User: The target is a MarR-family DNA-binding transcriptional regulator from Alphaproteobacteria, with this sequence: MQPDDTMDMTRAVPERRKIELGLLENFVGMLLRAAYNEAFEDFARLLGSDTLKPGFFTVLTLVALNPGITQVEIGREARRDKSSVTKALRQMEDEGLIRRVRLEDDRRSYASYLTHEGAKLHRRMEIKAREHIAHLDAVIGVERKRVLVETLNDLIADLPPSAEESAGGTRAS

The starting design is a 63-residue minibinder: SEEEAKRELRKILYDRLVEYGDNEEVADMNLYINIQLVKGASAEKIRRLVREYEELIRRVESQ

The predicted pose of the binder on its target:
């Protein structure tokens, strides 16, 4: 199989079908999903197969920075539903990475704390997270990152909450 | 500030847990101090617990 440097691709038959995107070309929702997937894969590649998945890093980091954090507080800060957060915490507890302490003053709330193994794992993952941040910074650039972060925060703050978020938070007493 | 002091203490507790947390007494004391911080224990009580904790760490370091 030989490459041809002369470019004799003058035939009328198209070599590859062009897929029309239309409004999707600048569709922020699709672009956000694609950018998230690329960032997720970069971080997953850096973490390797002998650590937690990138999604668990957020939860573990919140526990590391906030000893005693509850699943409700994690869900609020990470913008994840309570059941997803609870499953992640149970798995981390089963793997010996966190310790959950029941709050007798609150119905079924648990406070989460790192174990020794959880703290060691978090330390290793944080090193890789900083490398991941550097990879993204090299692509985005410092000035554009500032604008991007501001824009994303505005988007997150100003859209109506989903029906799930509303249902999850509406019955206080 | 008080919040800055609490953040610094949490950092110290994290570092000690990474380095010495395979020692059961260290891990238990680490957890206890964190629980007392969450419960809002007095600054006097926290200072006492931290002094005891650092003495424990020094003993572990000497081994």
């Amino acid at each position: 199989m030989q490459p041809d440097d002369t470019m004799d691709m003058t035939r009328a038959v198209p070599e590859r079908r062009k897929i029309e995107l239309g409004l999707l070309e600048n569709f922020v929702g699709m672009l956000l999903r694609a950018a998230y997937n690329e960032a997720f894969e970069d971080f997953a590649r850096l973490l390797g197969s002998d650590t937690l998945k990138p999604g668990f890093f957020t939860v573990l980091t919140l526990v590391a920075l906030n000893p005693g954090i509850t699943q409700v507080e994690i869900g609020r800060e990470a913008r994840r539903d309570k059941s997803s957060v609870t499953k992640a915490l149970r798995q981390m507890e089963d793997e010996g990475l966190i310790r959950r302490v029941r709050l007798e003053d609150d119905r079924r709330s648990y406070a989460s704390y790192l174990t020794h193994e959880g703290a060691k794992l978090h330390r290793r993952m944080e090193i890789k997270a900083r490398e991941h941040i550097a990879h993204l910074d090299a692509v985005i650039g410092v000035e554009r990152k500032r604008v991007l972060v501001e824009t994303l925060n505005d988007l997150i703050a100003d859209l109506p909450p989903s029906a799930e978020e509303s249902a999850g938070g509406t019955r206080a007493s | 500030s008080e919040e800055e002091a609490k953040r610094e203490l949490r950092k110290i507790l994290y570092d000690r847990l990474v380095e010495y947390g395979d020692n059961e007494e260290v891990a238990d004391m680490n957890l206890y101090i964190n629980i007392q911080l969450v419960k809002g224990a007095s600054a006097e009580k926290i200072r006492r617990l931290v002094r005891e904790y650092e003495e424990l760490i020094r003993r572990v370091e000497s081994q």

Where do they meet?

Reply: The binder's first helix lies against a largely helical patch of the target that includes Ala64, Leu114, His116, Ala119, His122 and Arg123. Its second helix reaches target Pro67 and the strand residues Arg99 and Tyr113. All structures and outcomes here are model predictions, untested by experiment.

User: Binder Arg51, in the third helix, has no steady contact with the target. What does Arg51→Glu do?

Reply: Predicted binding is about the same. Glu51 makes no steady contact either, so the charge reversal probably goes unfelt. The starting design stays.

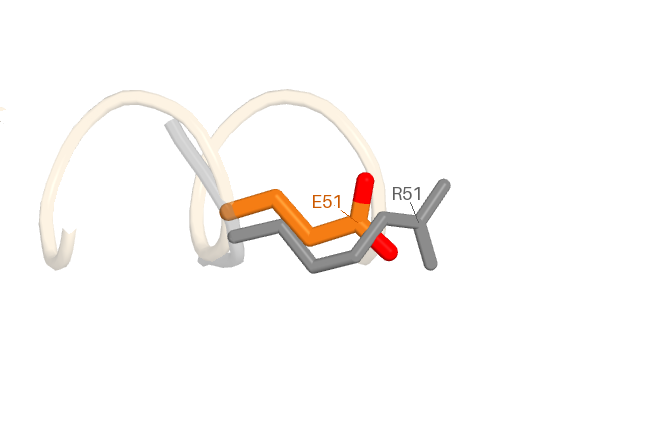
Arg51→Glu, with no target residue near enough to draw; close-ups show old side chains in gray, new ones in orange and target residues in blue. These views use one predicted model apiece and draw its polar contacts as dashes; the description keeps to bonds found in a majority of the models.

User: In the second helix, Asn34 rests against target Pro67 and Tyr113, and Ile35 against Tyr113. What about Asn34→Phe with Ile35→Trp?

Reply: Predicted binding is much weaker, and the binder finds no reliable placement. Two large rings may crowd this surface, though neither mutation can be blamed individually.

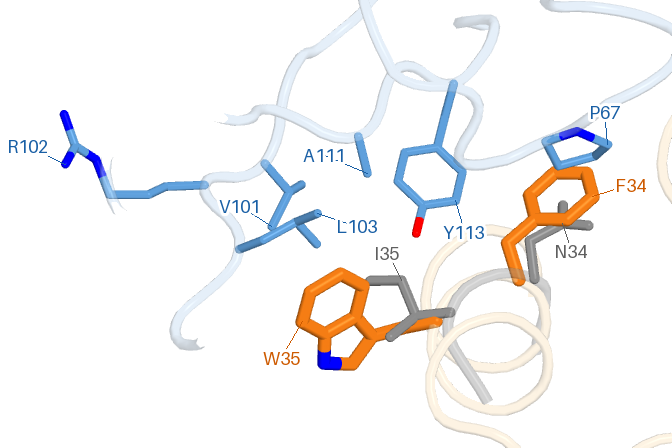
Asn34→Phe and Ile35→Trp near target Pro67, Val101 and Tyr113.

User: Asp28, in the same helix, only grazes target Arg99. How does Asp28→Glu fare?

Reply: It strengthens predicted binding. Glu28 forms a salt bridge with Arg99, probably because its extra methylene brings the same negative charge within reach. This variant becomes the best design so far.

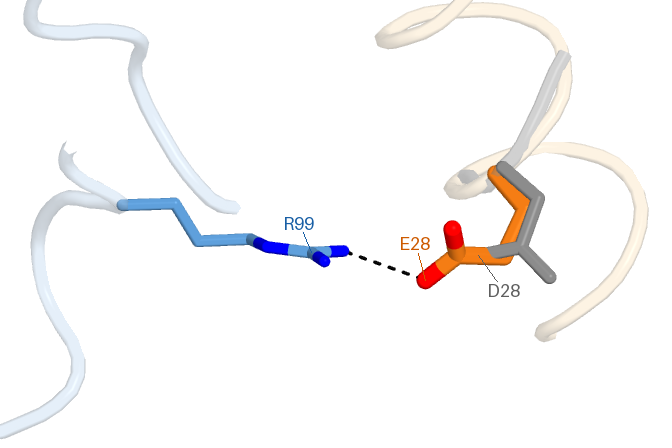
Asp28→Glu beside target Arg99.

User: Tyr14, in the first helix, nestles among target Ala64, Leu114, Ala119, His122 and Arg123, hydrogen bonding to His122 and the Arg123 backbone. What happens with Tyr14→Trp?

Reply: Binding is predicted to be far weaker. Tryptophan keeps most of the packing but loses Arg123 and both hydrogen bonds, and binder Asp22 loses a backbone hydrogen bond to target His116. The larger ring system apparently cannot replace tyrosine's shape and hydroxyl.

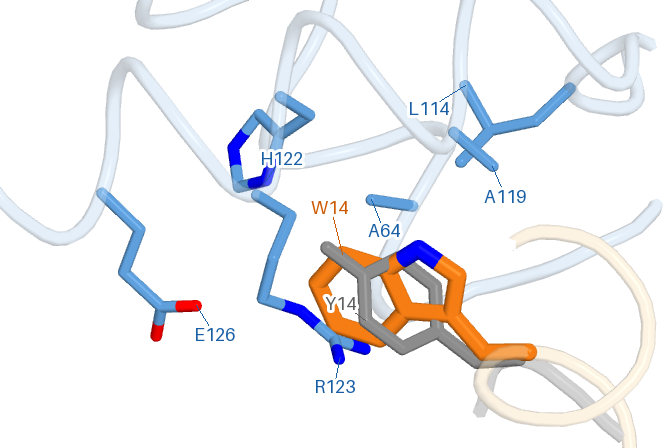
Tyr14→Trp among target Ala64, Leu114, His122 and Arg123.

User: And Tyr14→Asp together with Ile35→Val, changing that same tyrosine and the isoleucine on target Tyr113?

Reply: The variant is much weaker in predicted binding. Val35 still meets Tyr113, but Asp14 merely brushes target Ala64 and Arg123. The binder also loses its Asp22 bond to His116 and its Asn34 contact with Pro67. Aspartate looks too short to fill tyrosine's space, although valine may contribute to the decline.

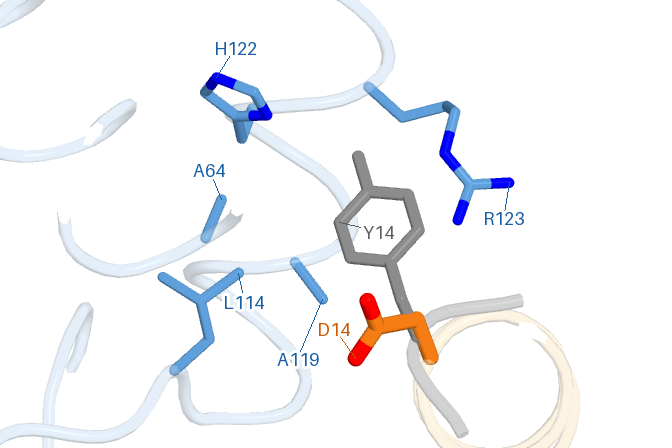
Tyr14→Asp near target Ala64, His122 and Arg123.

User: Val18 sits one helical turn from Tyr14 and touches target Ala119. What comes of Tyr14→Ile with Val18→Tyr?

Reply: Predicted binding falls sharply, with no dependable bound arrangement. Isoleucine cannot make tyrosine's side-chain hydrogen bonds, and a ring at 18 may be too bulky, but the two effects cannot be separated.

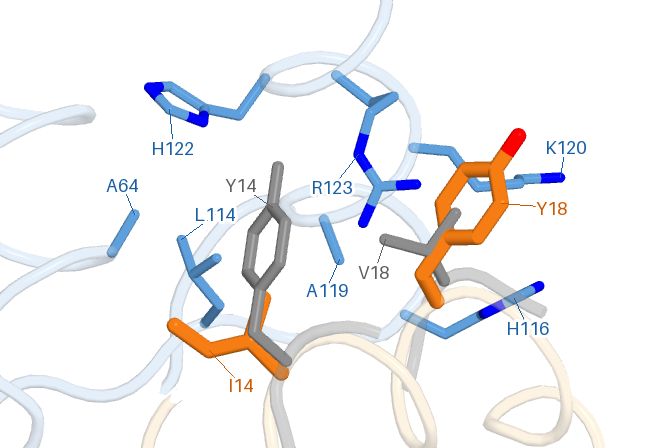
Tyr14→Ile and Val18→Tyr near target Ala119, His122 and Arg123.

User: Asp22, in a binder loop, leans on target His116 and hydrogen bonds to it through the backbone. What about Asp22→Gly, paired with Arg51→Glu at the distant third-helix position?

Reply: Predicted binding is stronger. Gly22 keeps the backbone bond without the packing, binder Val18 gains contact with target Arg123, and Glu51 still makes no steady contact. Glycine's flexibility may let the loop settle better. The earlier neutral result for Arg51→Glu points toward Gly22, though no variant has that mutation alone. Both join Glu28 in the best design so far.

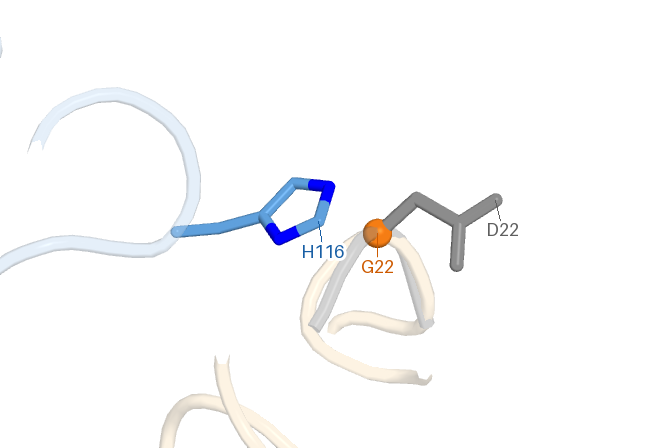
Asp22→Gly beside target His116.

User: Leu49, in the third helix, makes no steady target contact. What does Leu49→Glu do?

Reply: It greatly weakens predicted binding. Glu49 has no steady target contact either, so the contacts offer no explanation. Leucine may support the binder's own core, where a charge would be costly.

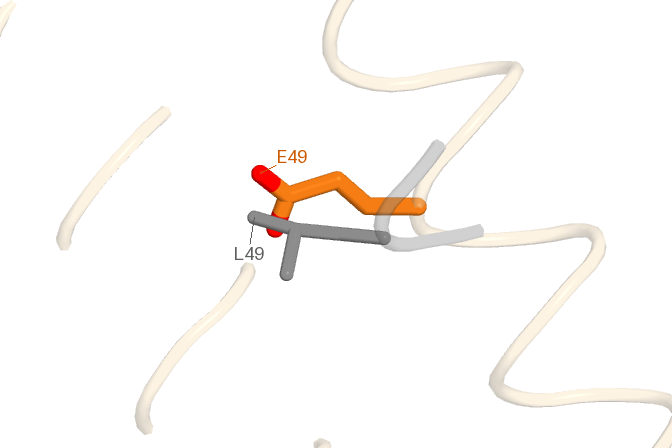
Leu49→Glu, with no target residue near enough to draw.

User: In the first helix, Arg10 touches target Pro67. Leu17 lies against target Leu114, Thr115, His116 and Ala119, with a backbone hydrogen bond to His116. How do Arg10→Met and Leu17→Ser fare together?

Reply: Predicted binding is far weaker, and the complex has no trustworthy pose. Small, polar serine would plausibly leave leucine's space unfilled, but losing the arginine could matter too.

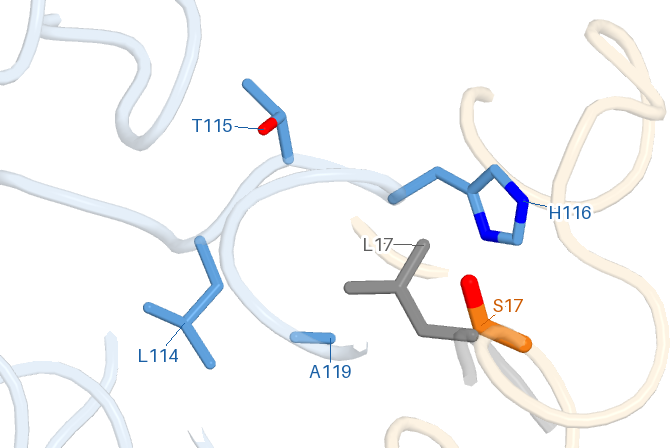
Leu17→Ser, overlaid on the earlier design's pose, near target Leu114, Thr115, His116 and Ala119.

User: Lys39, in the second helix, forms a salt bridge with target Glu104 in the best design so far. What about Lys39→Arg?

Reply: Predicted binding is essentially unchanged. Arginine makes the same bridge, suggesting that either long, positive side chain serves. Lys39 stays.

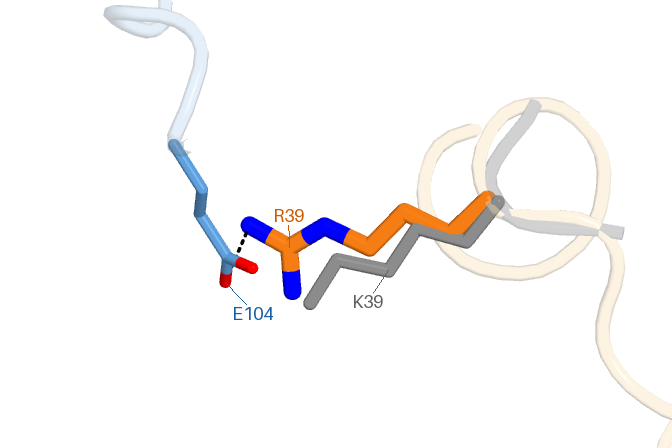
Lys39→Arg beside target Glu104.

User: Tyr14 now presses against target Ala64, Leu114 and Arg123 and still has both hydrogen bonds. What happens with Tyr14→Glu?

Reply: Binding comes out much weaker in the prediction. Glu14 gains a salt bridge with Arg123 but gives up the packing and the hydrogen bonds. One charge pair seems poor compensation for a well-fitted ring.

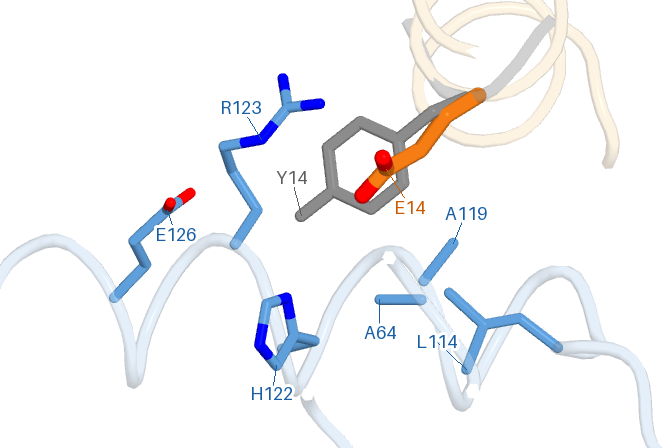
Tyr14→Glu among target Ala64, Leu114, His122 and Arg123.

User: Leu31, in the second helix, rests on target Arg99 and Tyr113. And Leu31→Lys?

Reply: Predicted binding is weaker. The packing disappears and lysine's positive charge sits close to Arg99, so repulsion probably adds to the loss of a nonpolar contact.

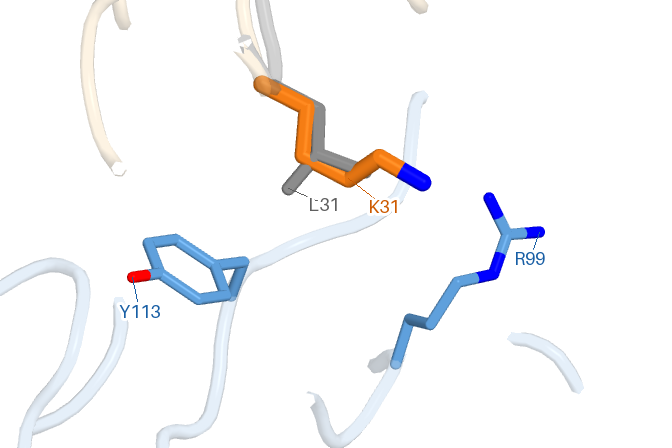
Leu31→Lys near target Arg99 and Tyr113.

User: What does Tyr14→His do at the position that hydrogen bonds to target His122 and Arg123?

Reply: It leaves predicted binding much weaker. His14 contacts only target Ala119 and makes neither bond. Histidine is aromatic and polar, but is probably too short to reach where tyrosine's hydroxyl does.

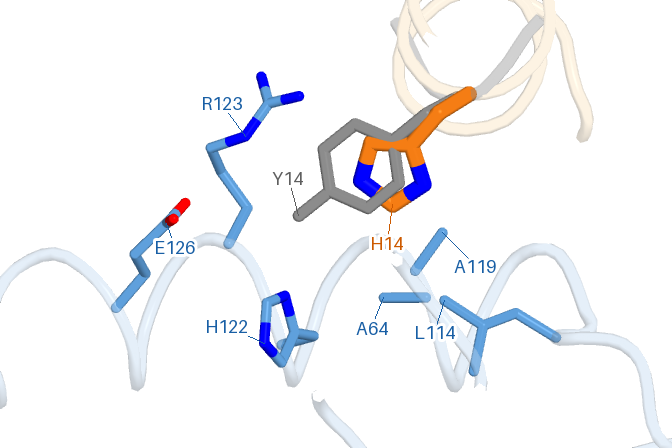
Tyr14→His near target Ala119, His122 and Arg123.

User: Leu17 covers target Leu114, Thr115, His116 and Ala119, while Glu28 bridges to target Arg99. What about Leu17→Phe with Glu28→Asp?

Reply: There is a large drop in predicted binding. Phe17 loses Leu114 while keeping its other contacts, and Asp28 has no steady partner. Binder Val18 gains a backbone bond to His116, but Ile35 parts from target Tyr113 and Lys39 from target Glu104. Undoing the earlier gain at 28 likely costs something, while phenylalanine's share is uncertain.

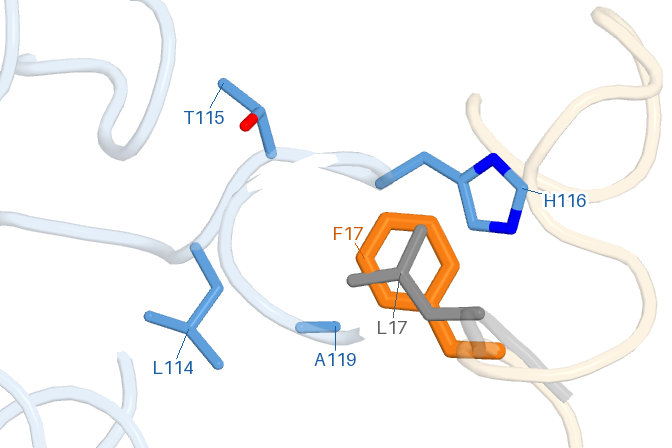
Leu17→Phe near target Leu114, Thr115, His116 and Ala119.

User: Ile35 sits against target Tyr113. How does Ile35→Leu fare?

Reply: Predicted binding is far weaker, even though the two side chains are isomers. Leu35 still touches Tyr113, but binder Lys39 loses its bridge to target Glu104. The different branching may shift the second helix, although the contacts only partly explain so large an effect.

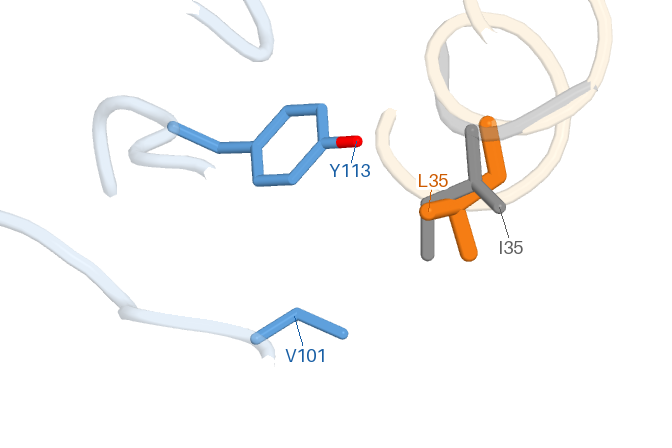
Ile35→Leu near target Val101 and Tyr113.

User: Arg16, in the first helix, has no steady target contact, and Lys39 pairs with target Glu104. What comes of Arg16→Leu with Lys39→Arg?

Reply: Predicted binding holds about level. Leu16 stays clear of the target and Arg39 keeps the bridge. Since Lys39→Arg is neutral alone, position 16 appears to tolerate leucine. Neither mutation is kept.

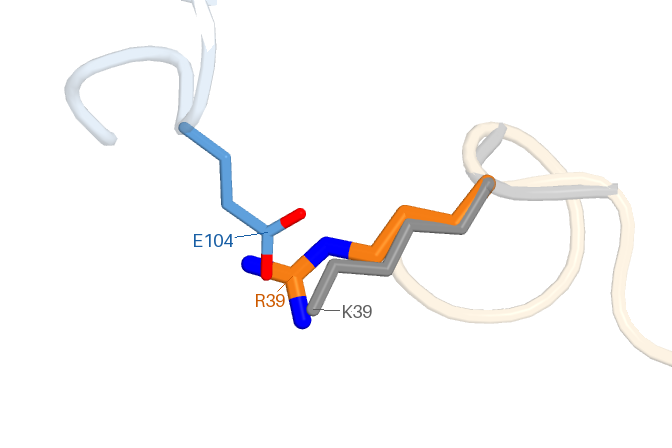
Lys39→Arg next to target Glu104.

User: Val18 now touches target Ala119 and Arg123. What about Val18→Ile?

Reply: It makes little difference to predicted binding. Ile18 keeps both contacts and adds target Lys120, so there seems to be room for another carbon but no clear reward. Val18 stays.

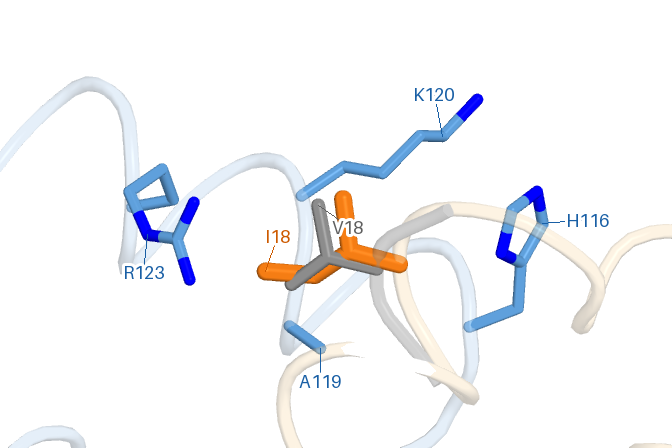
Val18→Ile near target Ala119, Lys120 and Arg123.

User: Asn34 lies on target Pro67 and Tyr113, with Ile35 also on Tyr113. What happens with Asn34→Gln and Ile35→Tyr?

Reply: Predicted binding weakens greatly. Gln34 retains both contacts, but Tyr35 only skims target Glu104 and Tyr113, and the bridge from binder Lys39 to Glu104 is gone. A poor fit at 35 would agree with the leucine variant, though glutamine may also play a part.

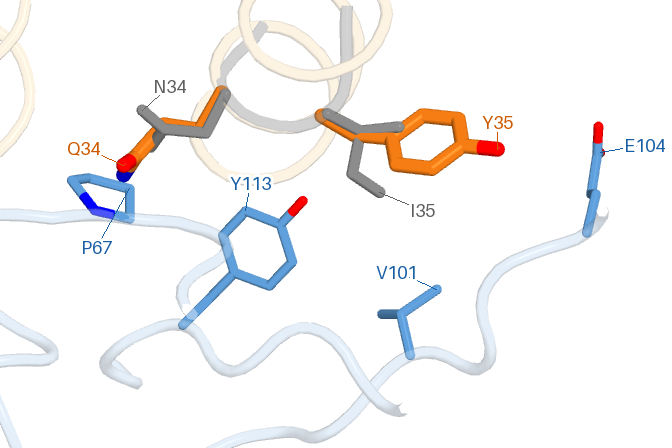
Asn34→Gln and Ile35→Tyr near target Pro67, Glu104 and Tyr113.

User: Tyr14 engages target Ala64, Leu114, His122 and Arg123, and Val18 meets target Ala119 and Arg123. What about Tyr14→Asp with Val18→Ala?

Reply: Predicted binding is much weaker, and no convincing docked structure emerges. Shrinking both side chains probably strips away much of the first helix's packing, though their separate costs are unknown.

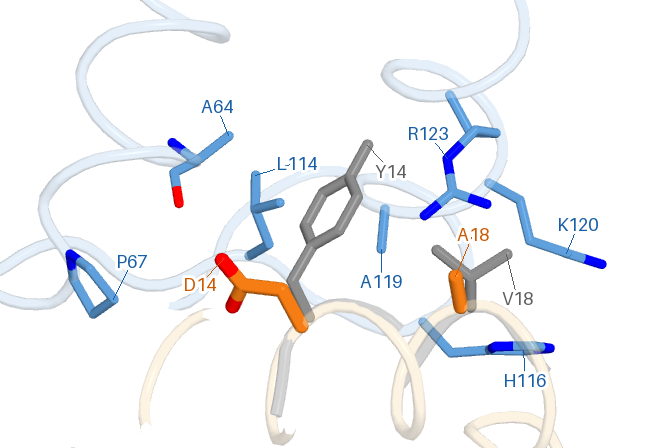
Tyr14→Asp and Val18→Ala, overlaid on the earlier design's pose, near target Ala64, Leu114, Ala119 and Arg123.

User: Which design is best overall?

Reply: The one carrying Asp22→Gly, Asp28→Glu and Arg51→Glu. Its predicted binding is stronger than the starting design's, and its interface is modelled with confidence.

Its sequence is: SEEEAKRELRKILYDRLVEYGGNEEVAEMNLYINIQLVKGASAEKIRRLVEEYEELIRRVESQ

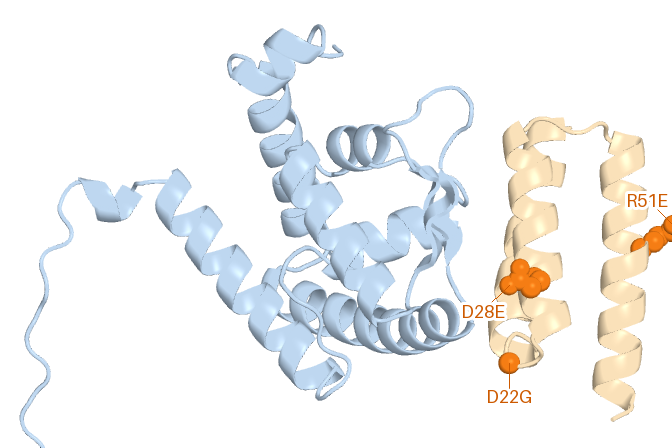
The final complex, with the target pale blue, the binder pale orange and side chains that differ from the start as orange spheres.

User: So what does this target want from a binder?

Reply: On the first helix, the predictions favor tyrosine at 14, which combines packing with hydrogen bonds to target His122 and the Arg123 backbone. They favor keeping Leu17 against target Leu114 through His116 and Ala119, with valine or isoleucine at 18. Binder Arg10 on target Pro67 and Asp15 paired with target Arg123 complete this face, though neither is varied alone. Glycine suits the loop at 22, where the bond to target His116 needs only backbone.

On the second helix, they favor Leu31, Asn34 and especially Ile35 around target Tyr113. Complementary charges flank that patch: glutamate at 28, long enough to reach target Arg99, and lysine or arginine at 39 for target Glu104.

The predictions argue against replacing Tyr14, putting a positive charge at 31, and reshaping Ile35 or enlarging it along with Asn34. Away from the interface, positions 16 and 51 tolerate the changes tried, but Leu49 is best kept nonpolar, probably for the sake of the binder's own fold.